# Interface mutations in a minibinder for a halobacterial MaoC dehydratase

The target is a MaoC domain-containing protein dehydratase from Halobacteria, and the chain used here may be just one domain of it. The binding site combines a glutamate-rich strand with neighbouring loops and helices that present aliphatic and aromatic side chains.

Target sequence: MPEKSMAELESLVGERRQTVTDLTVEAGKVAEFARAIESQNEMFYDGEAAREAEYDDVPAPLTFTRVAYFPRYRVGDDGSSFGFNLGFDPERTVHGEQEYEYSRPVTVGDTLDGTTELVDVYQKPGTDGTLTFAVLETTYTDADAEVVVIERRTRIEREAADSQ

Starting minibinder, 69 residues: GKTAAQAVLDLIKKYGKARLKFRFLGKDRIELEIQYIKDGKPVVIRSVVAPRDLDLSLEQLKNKYAENQ

Computed backbone of the complex, before any changes:
Amino acid sequence: MPEKSMAELESLVGERRQTVTDLTVEAGKVAEFARAIESQNEMFYDGEAAREAEYDDVPAPLTFTRVAYFPRYRVGDDGSSFGFNLGFDPERTVHGEQEYEYSRPVTVGDTLDGTTELVDVYQKPGTDGTLTFAVLETTYTDADAEVVVIERRTRIEREAADSQ
Amino acid sequence: GKTAAQAVLDLIKKYGKARLKFRFLGKDRIELEIQYIKDGKPVVIRSVVAPRDLDLSLEQLKNKYAENQ
């Protein structure tokens, strides 16, 4: 509920927090994810089909790391925006662009940890007042501490009507 | 042949580092930008696709997990 000022938000820029621990990529989870998104590609459901597609193990669909938003994988307990309480009003908040930088496919057998950084906060004028942007970046590393994928997402809050 | 999603995964596997950028264009289309390095040179591919062509259901996933706020 309490809003944060731009100065408060800017003071958080550059902070990094571990927000995902032990996200294990299991064949059953991959299959359930693929079925939920109605994928017709057999390689997500069958190891032999994956091998025929020249994958040693079943790869996870693109954006599979979004399952980390489920509470059982998060470090912390406050329902914050992946470790950062931005103070954004949910009724005035929209999600902006999403980016994924892969170093390799996410694959069955991976165990991933995620560290999130608030990488930028800025404001731009909008039609109905000032828009506040927060850019969050989560880096997923495997058991060897190698980066597998970096997810970047933007949260955008519209200005409250009564603040004008 | 291959689905678009498999083609992107194959590209990631073959070339390593690849950046995917998604931007919704209304309810049923996304703008996909793929950036990767081929033979030491950057390559950028841009396409407008339906989310399911990439095995994406961003709205379903968004609705299934708790909001952080």

The binder's first strand pairs with the target backbone at Gln98, Tyr100 and Tyr102. Its first helix lies against target Phe44, Tyr55, Leu62 and Pro105, while its C-terminal region reaches target Ile37, Arg66 and Phe70. All structures and binding outcomes here are computed predictions, with none measured experimentally. Each mutant is compared with the baseline, meaning the best design so far.

## The tail and the surface around target Leu62

N68W alters the binder's tail, where Asn68 lies against target Arg74 and hydrogen-bonds to it. Predicted affinity is lower, and the starting design remains the baseline. The tryptophan finds no stable partner, and binder Tyr65 trades its packing against target Arg66 and Tyr69 for Val67. The large ring probably sacrifices a polar contact without finding a pocket in return.

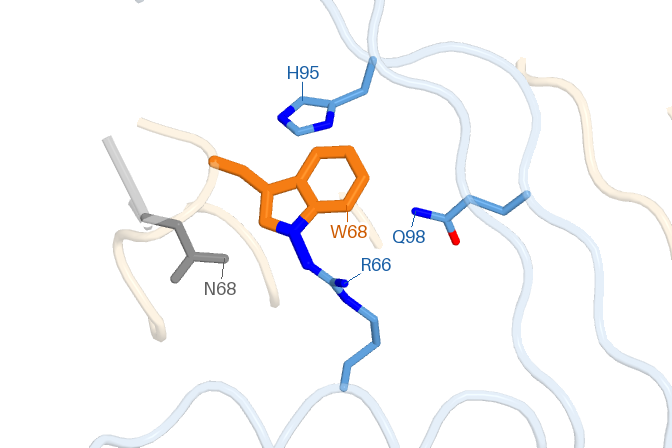
N68W near target Arg66, His95 and Gln98 (blue), with the old side chain in gray, the new one in orange and the old binder overlaid on the new pose. Dashes in these pictures mark polar contacts in a single prediction; the text counts only contacts that most of the models share.

V8M lengthens binder Val8, which rests on target Leu62 from the first helix. The mutation is predicted to be very harmful. Methionine still reaches Leu62, but packing is lost elsewhere, including that of binder Leu20 with target Tyr102 and binder Leu56 with target Thr63. A longer side chain may prevent its neighbours from settling closely.

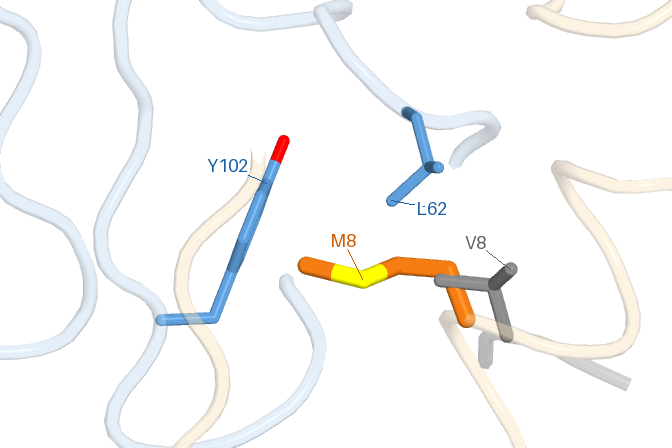
V8M beside target Leu62 and Tyr102.

In the binder's first strand, F22H replaces a phenylalanine that contacts target Thr63 and Tyr100 and pairs with the backbone of Gln98. Predicted affinity is far lower. The mutant cannot be placed reliably on the target, so its contacts are unknown. Histidine is smaller and more polar, and plausibly a poor substitute for the hydrophobic ring.

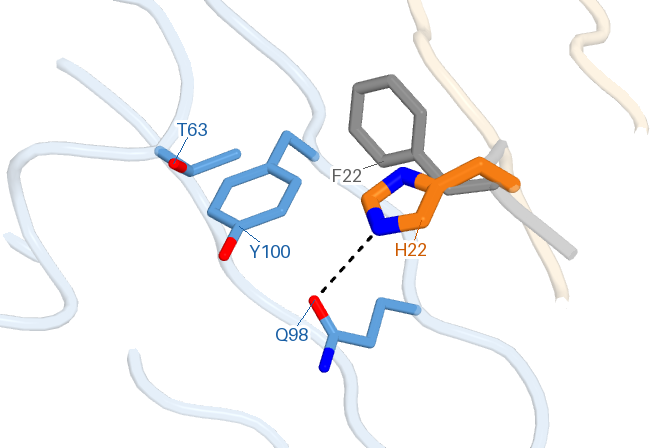
F22H with target Thr63, Gln98 and Tyr100.

L56D puts a charge in a binder loop, at a leucine that covers target Leu62 and Thr63. This is predicted to be harmful. The aspartate only grazes target Ile37, Pro61 and Leu62, and binder Asp55 loses its hydrogen bond to target Ser39. A short carboxylate that prefers water seems ill suited to this largely nonpolar patch.

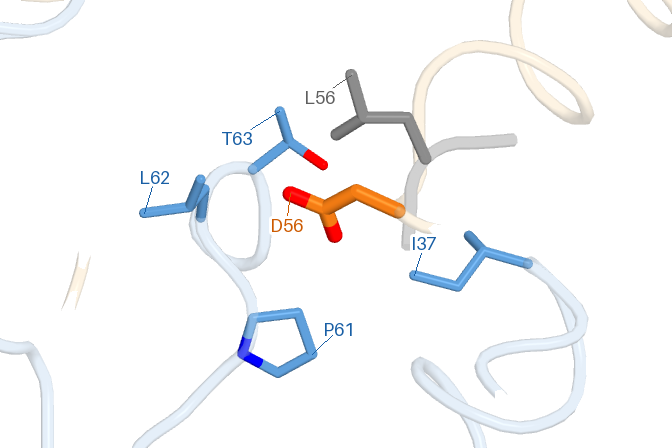
L56D among target Ile37, Pro61, Leu62 and Thr63.

## The paired strand and the first helix

K21R keeps the positive charge of binder Lys21, which lies along target Glu97 and forms a salt bridge with it. The mutant has lower predicted affinity. Arginine preserves both interactions, but the pose shifts and binder Leu56 and Tyr65 lose some packing. The local contacts do not explain the decline, which may arise from these more distant changes.

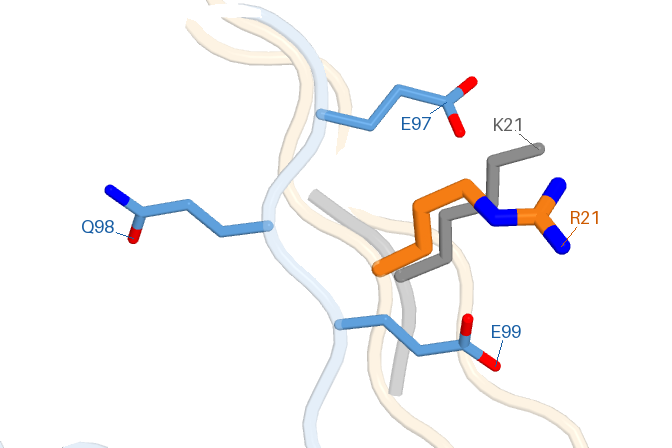
K21R alongside target Glu97, Gln98 and Glu99.

L9V shortens binder Leu9, a helix residue that touches target Phe44 and Leu62 and makes a backbone hydrogen bond to Tyr55. The change is predicted to be harmful. In a shifted pose, valine contacts target Tyr55 and Leu62 but loses both Phe44 and the hydrogen bond. Leucine's extra reach appears useful for spanning this surface.

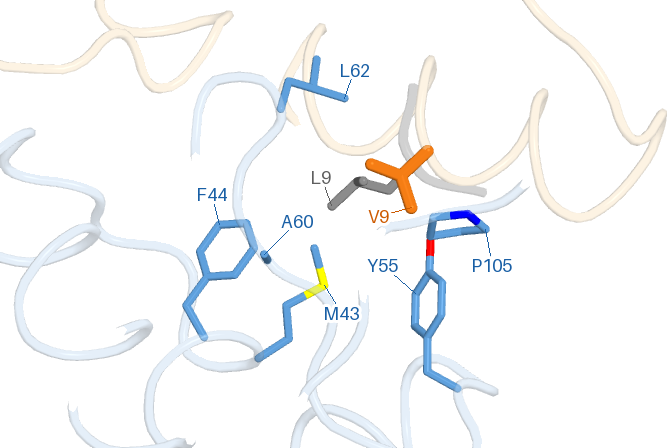
L9V with surrounding target residues, including Phe44, Tyr55 and Leu62.

One helical turn further on, I12E replaces the binder isoleucine that sits against target Tyr102, Arg104 and Pro105. Predicted affinity is much lower, and no dependable pose emerges. Glutamate could in principle pair with the arginine, but the result suggests that nonpolar contact with the tyrosine and proline rings matters more.

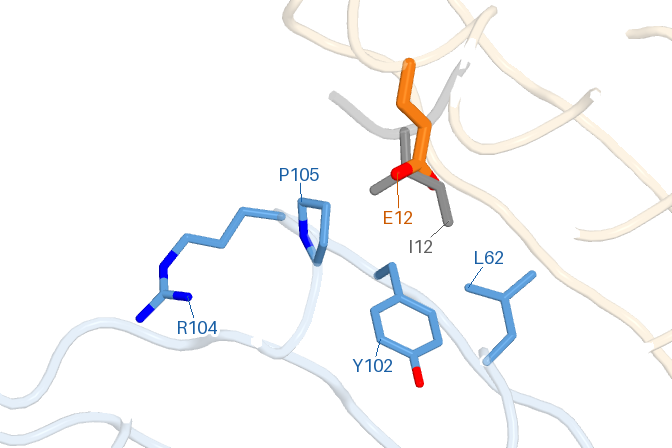
I12E near target Leu62, Tyr102, Arg104 and Pro105.

## The C-terminal loop and the helix face

K64E reverses the charge of binder Lys64, a loop residue touching target Phe70. It is predicted to be harmless, with about the same affinity, and the starting design stays as the baseline. The glutamate forms salt bridges with target Arg153 and Arg155 and no longer touches Phe70. These changes may offset one another, since new salt bridges need not bring a net gain.

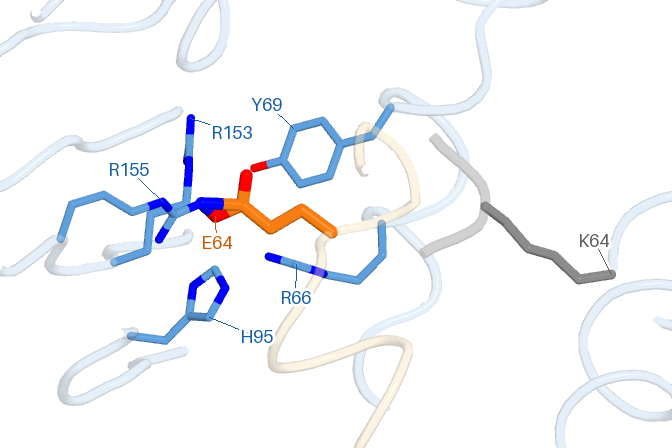
K64E with target residues including Arg153 and Arg155, the old binder overlaid on the new pose.

I12Q gives the binder a neutral polar side chain where isoleucine meets target Tyr102, Arg104 and Pro105. The mutation is predicted to be strongly harmful. Glutamine retains Tyr102 and Arg104 and hydrogen-bonds to the backbone of target Ser103, but it loses Pro105. The pose moves, and binder Leu9 parts from target Phe44. Together with I12E, this suggests that polarity is unwelcome here even without a charge.

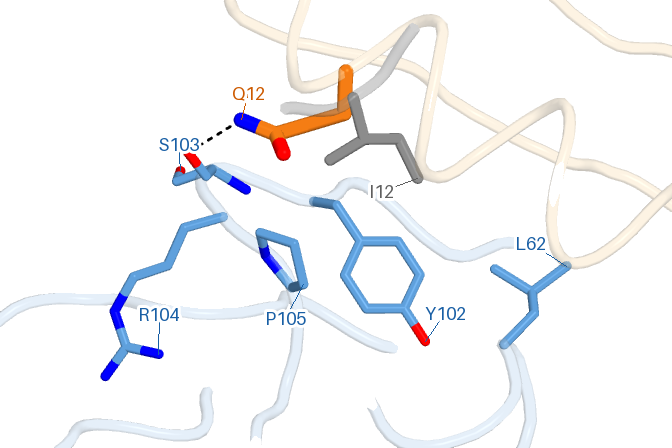
I12Q beside target Leu62, Tyr102, Ser103, Arg104 and Pro105.

A5G removes the methyl group of binder Ala5, which only brushes target Leu62 from the first helix. Predicted affinity is far higher, and this mutant becomes the baseline. Glycine makes equally little contact, but the binder settles differently: its Gln6 now packs against target Asn41, its Leu20 against Tyr100 and its Ser57 against Phe33. Some contacts disappear, including that of binder Gln6 with target Met43. Glycine usually destabilizes a helix, so the benefit may come from room or flexibility that permits the new pose. The residue's own contacts do not account for it.

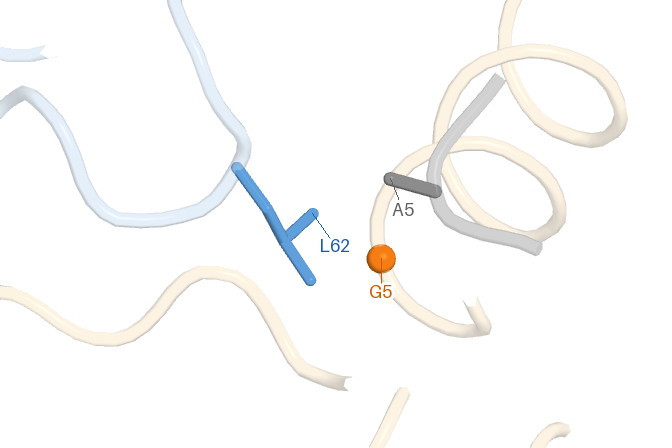
A5G next to target Leu62.

## Around target His95, Tyr100 and Arg66

K64E is now applied to the A5G baseline, in which binder Lys64 shares a backbone hydrogen bond with target His95. Here it is predicted to be very harmful. The glutamate contacts target Phe82 and bridges to Arg155, while the His95 bond is lost and the pose shifts. The contrast with the earlier neutral result probably arises because this loop now has a backbone pairing to lose.

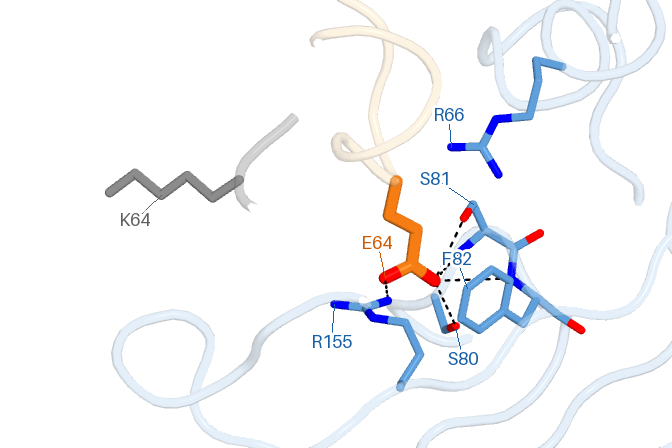
K64E with target residues including Phe82 and Arg155, the old binder superimposed on the new pose.

F22Y adds a hydroxyl to binder Phe22, which in this baseline rests on target Gln98 and Tyr100 and still pairs with the Gln98 backbone. The mutant's predicted affinity is far lower. Tyrosine keeps those contacts, but binder Leu20, Leu58 and Gln60 lose packing against target Tyr102, Ala36 and Thr63, respectively. Since histidine also fares badly, the position seems to favor a ring without polar groups.

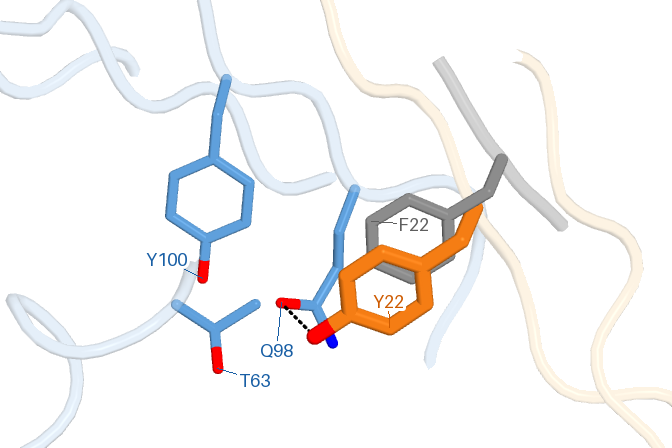
F22Y beside target Thr63, Gln98 and Tyr100.

In the binder's second helix, Q60Y replaces a glutamine that hydrogen-bonds to target Thr63, Gln98 and Tyr100 and lies against Thr63 and Arg66. This is predicted to be severely harmful. The tyrosine makes none of those bonds and merely skims target Ile37, Arg66, Val67 and Phe70 in an altered pose. A slender amide can both donate and accept hydrogen bonds, in a geometry that the bulky ring probably cannot reproduce.

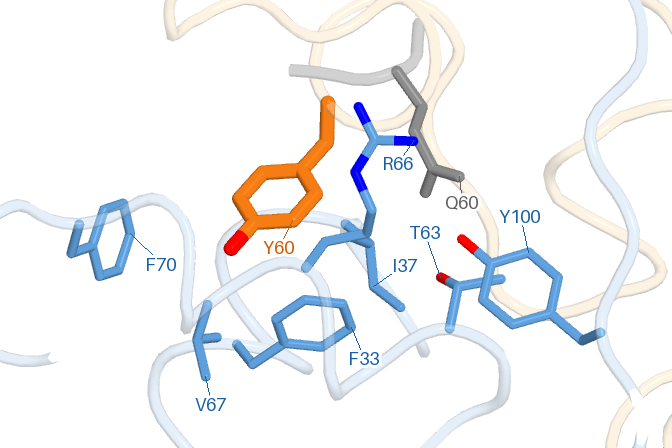
Q60Y amid target residues including Ile37, Thr63, Arg66 and Tyr100.

R52A truncates binder Arg52, a loop residue in only glancing contact with target Glu38. Much lower predicted affinity follows. Alanine has no persistent target contact, and the pose changes, separating binder Leu20 from its packing against target Tyr100. So faint an original contact hardly explains the loss. Arginine may support the loop's shape or provide longer-range attraction to this acidic target.

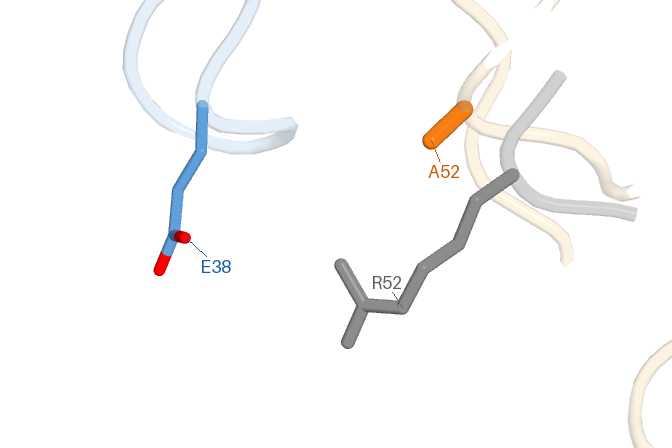
R52A near target Glu38.

E59R reverses the charge of binder Glu59, which forms a salt bridge from the second helix to target Arg66. The reversal is predicted to be harmful. Arginine finds no lasting partner, and the binder again shifts. The likely cause is that an attractive pair has become two like charges.

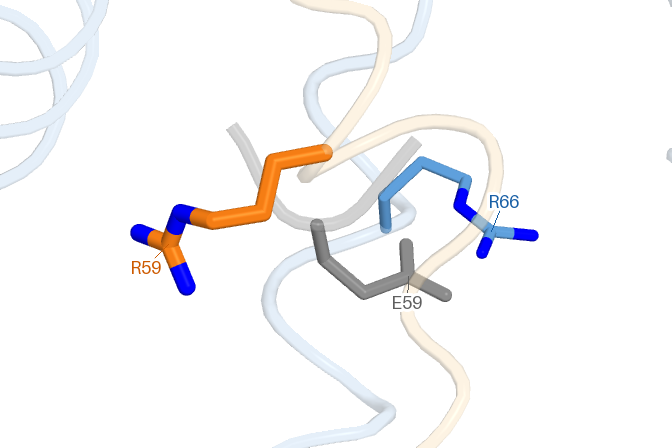
E59R with target Arg66.

## The two faces of the binder's first strand

L20I moves the side-chain branch of binder Leu20, which contacts target Leu62, Tyr100 and Tyr102 and pairs with the Tyr100 backbone. The mutation is predicted to be helpful, and the baseline becomes A5G+L20I. Isoleucine keeps the backbone pairing but packs only against Tyr100, so added contact does not explain the gain. Residues branched at the beta carbon generally favor strands, and isoleucine may help hold this one in its binding shape.

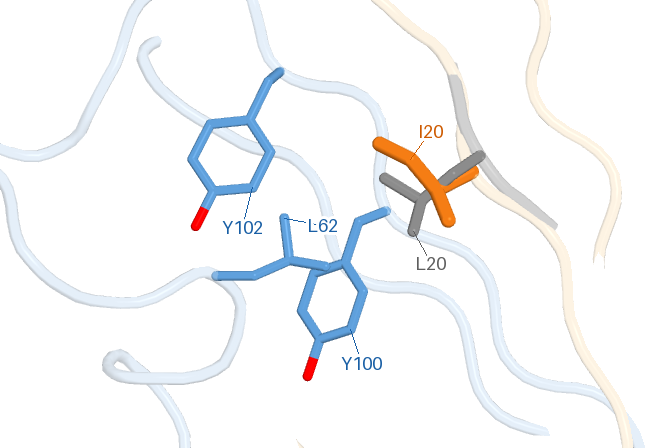
L20I among target Leu62, Tyr100 and Tyr102.

On the strand's opposite face, R19I replaces binder Arg19, which forms salt bridges with target Glu99 and Glu101 while lying near the like charge of Arg152. Predicted affinity is far lower, so the baseline is retained. Isoleucine touches both glutamates but cannot pair with their charges, and the pose shifts. Losing the salt bridges apparently outweighs any relief of repulsion or gain in strand preference.

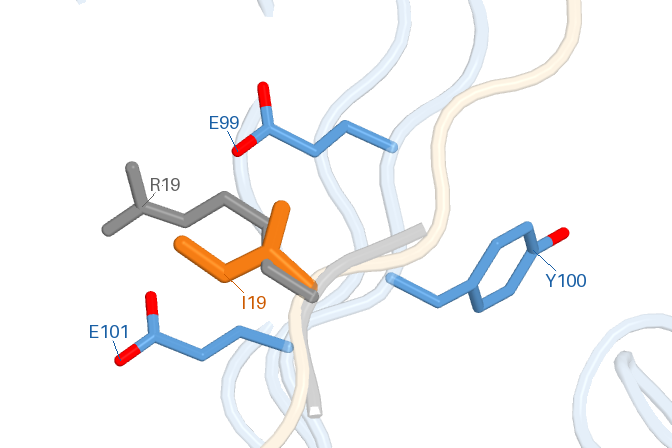
R19I alongside target Glu99, Tyr100 and Glu101.

## The interface as a whole

The best design is A5G+L20I. Its predicted affinity is far higher than that of the starting design, and its interface is modelled with confidence.

Final sequence: GKTAGQAVLDLIKKYGKARIKFRFLGKDRIELEIQYIKDGKPVVIRSVVAPRDLDLSLEQLKNKYAENQ

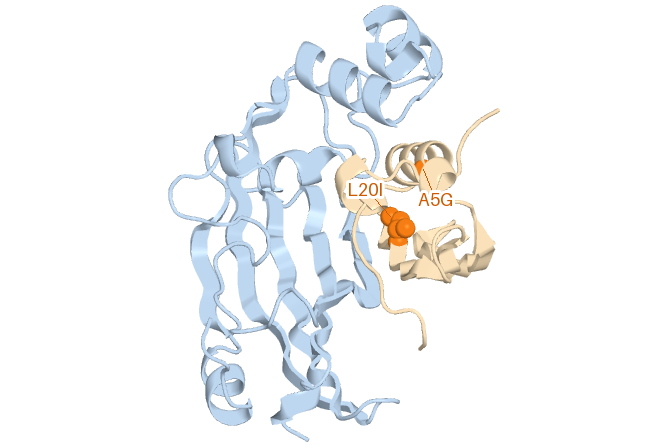
The final complex, with the target in pale blue, the binder in pale orange and the changed side chains of A5G+L20I as orange spheres.

The predictions favor a binder strand that pairs through positions 18, 20 and 22 with target Tyr102, Tyr100 and Gln98. One face suits nonpolar side chains, with isoleucine at 20 and phenylalanine at 22. The other meets the target's glutamates and does best with arginine at 19 and lysine at 21.

In the binder's first helix, Val8, Leu9 and Ile12 supply hydrophobic contacts, while Gly5 appears to allow a better overall fit. In its C-terminal region, the preferred arrangement has an acid at 59 facing target Arg66, a glutamine at 60 linking target Thr63, Gln98 and Tyr100, and a loop that pairs with the target backbone at His95. Binder Arg52 is worth keeping despite its sparse contact, and leucine is preferred to aspartate at 56, at least in the starting pose.

The predictions argue against polar groups at binder positions 12 and 22, extra length at 8, reduced reach at 9 and a bulky ring at 60. They also disfavor charge reversal at 59 and, once Gly5 is present, at 64, so a mutation tolerated in one pose needs reassessing in another.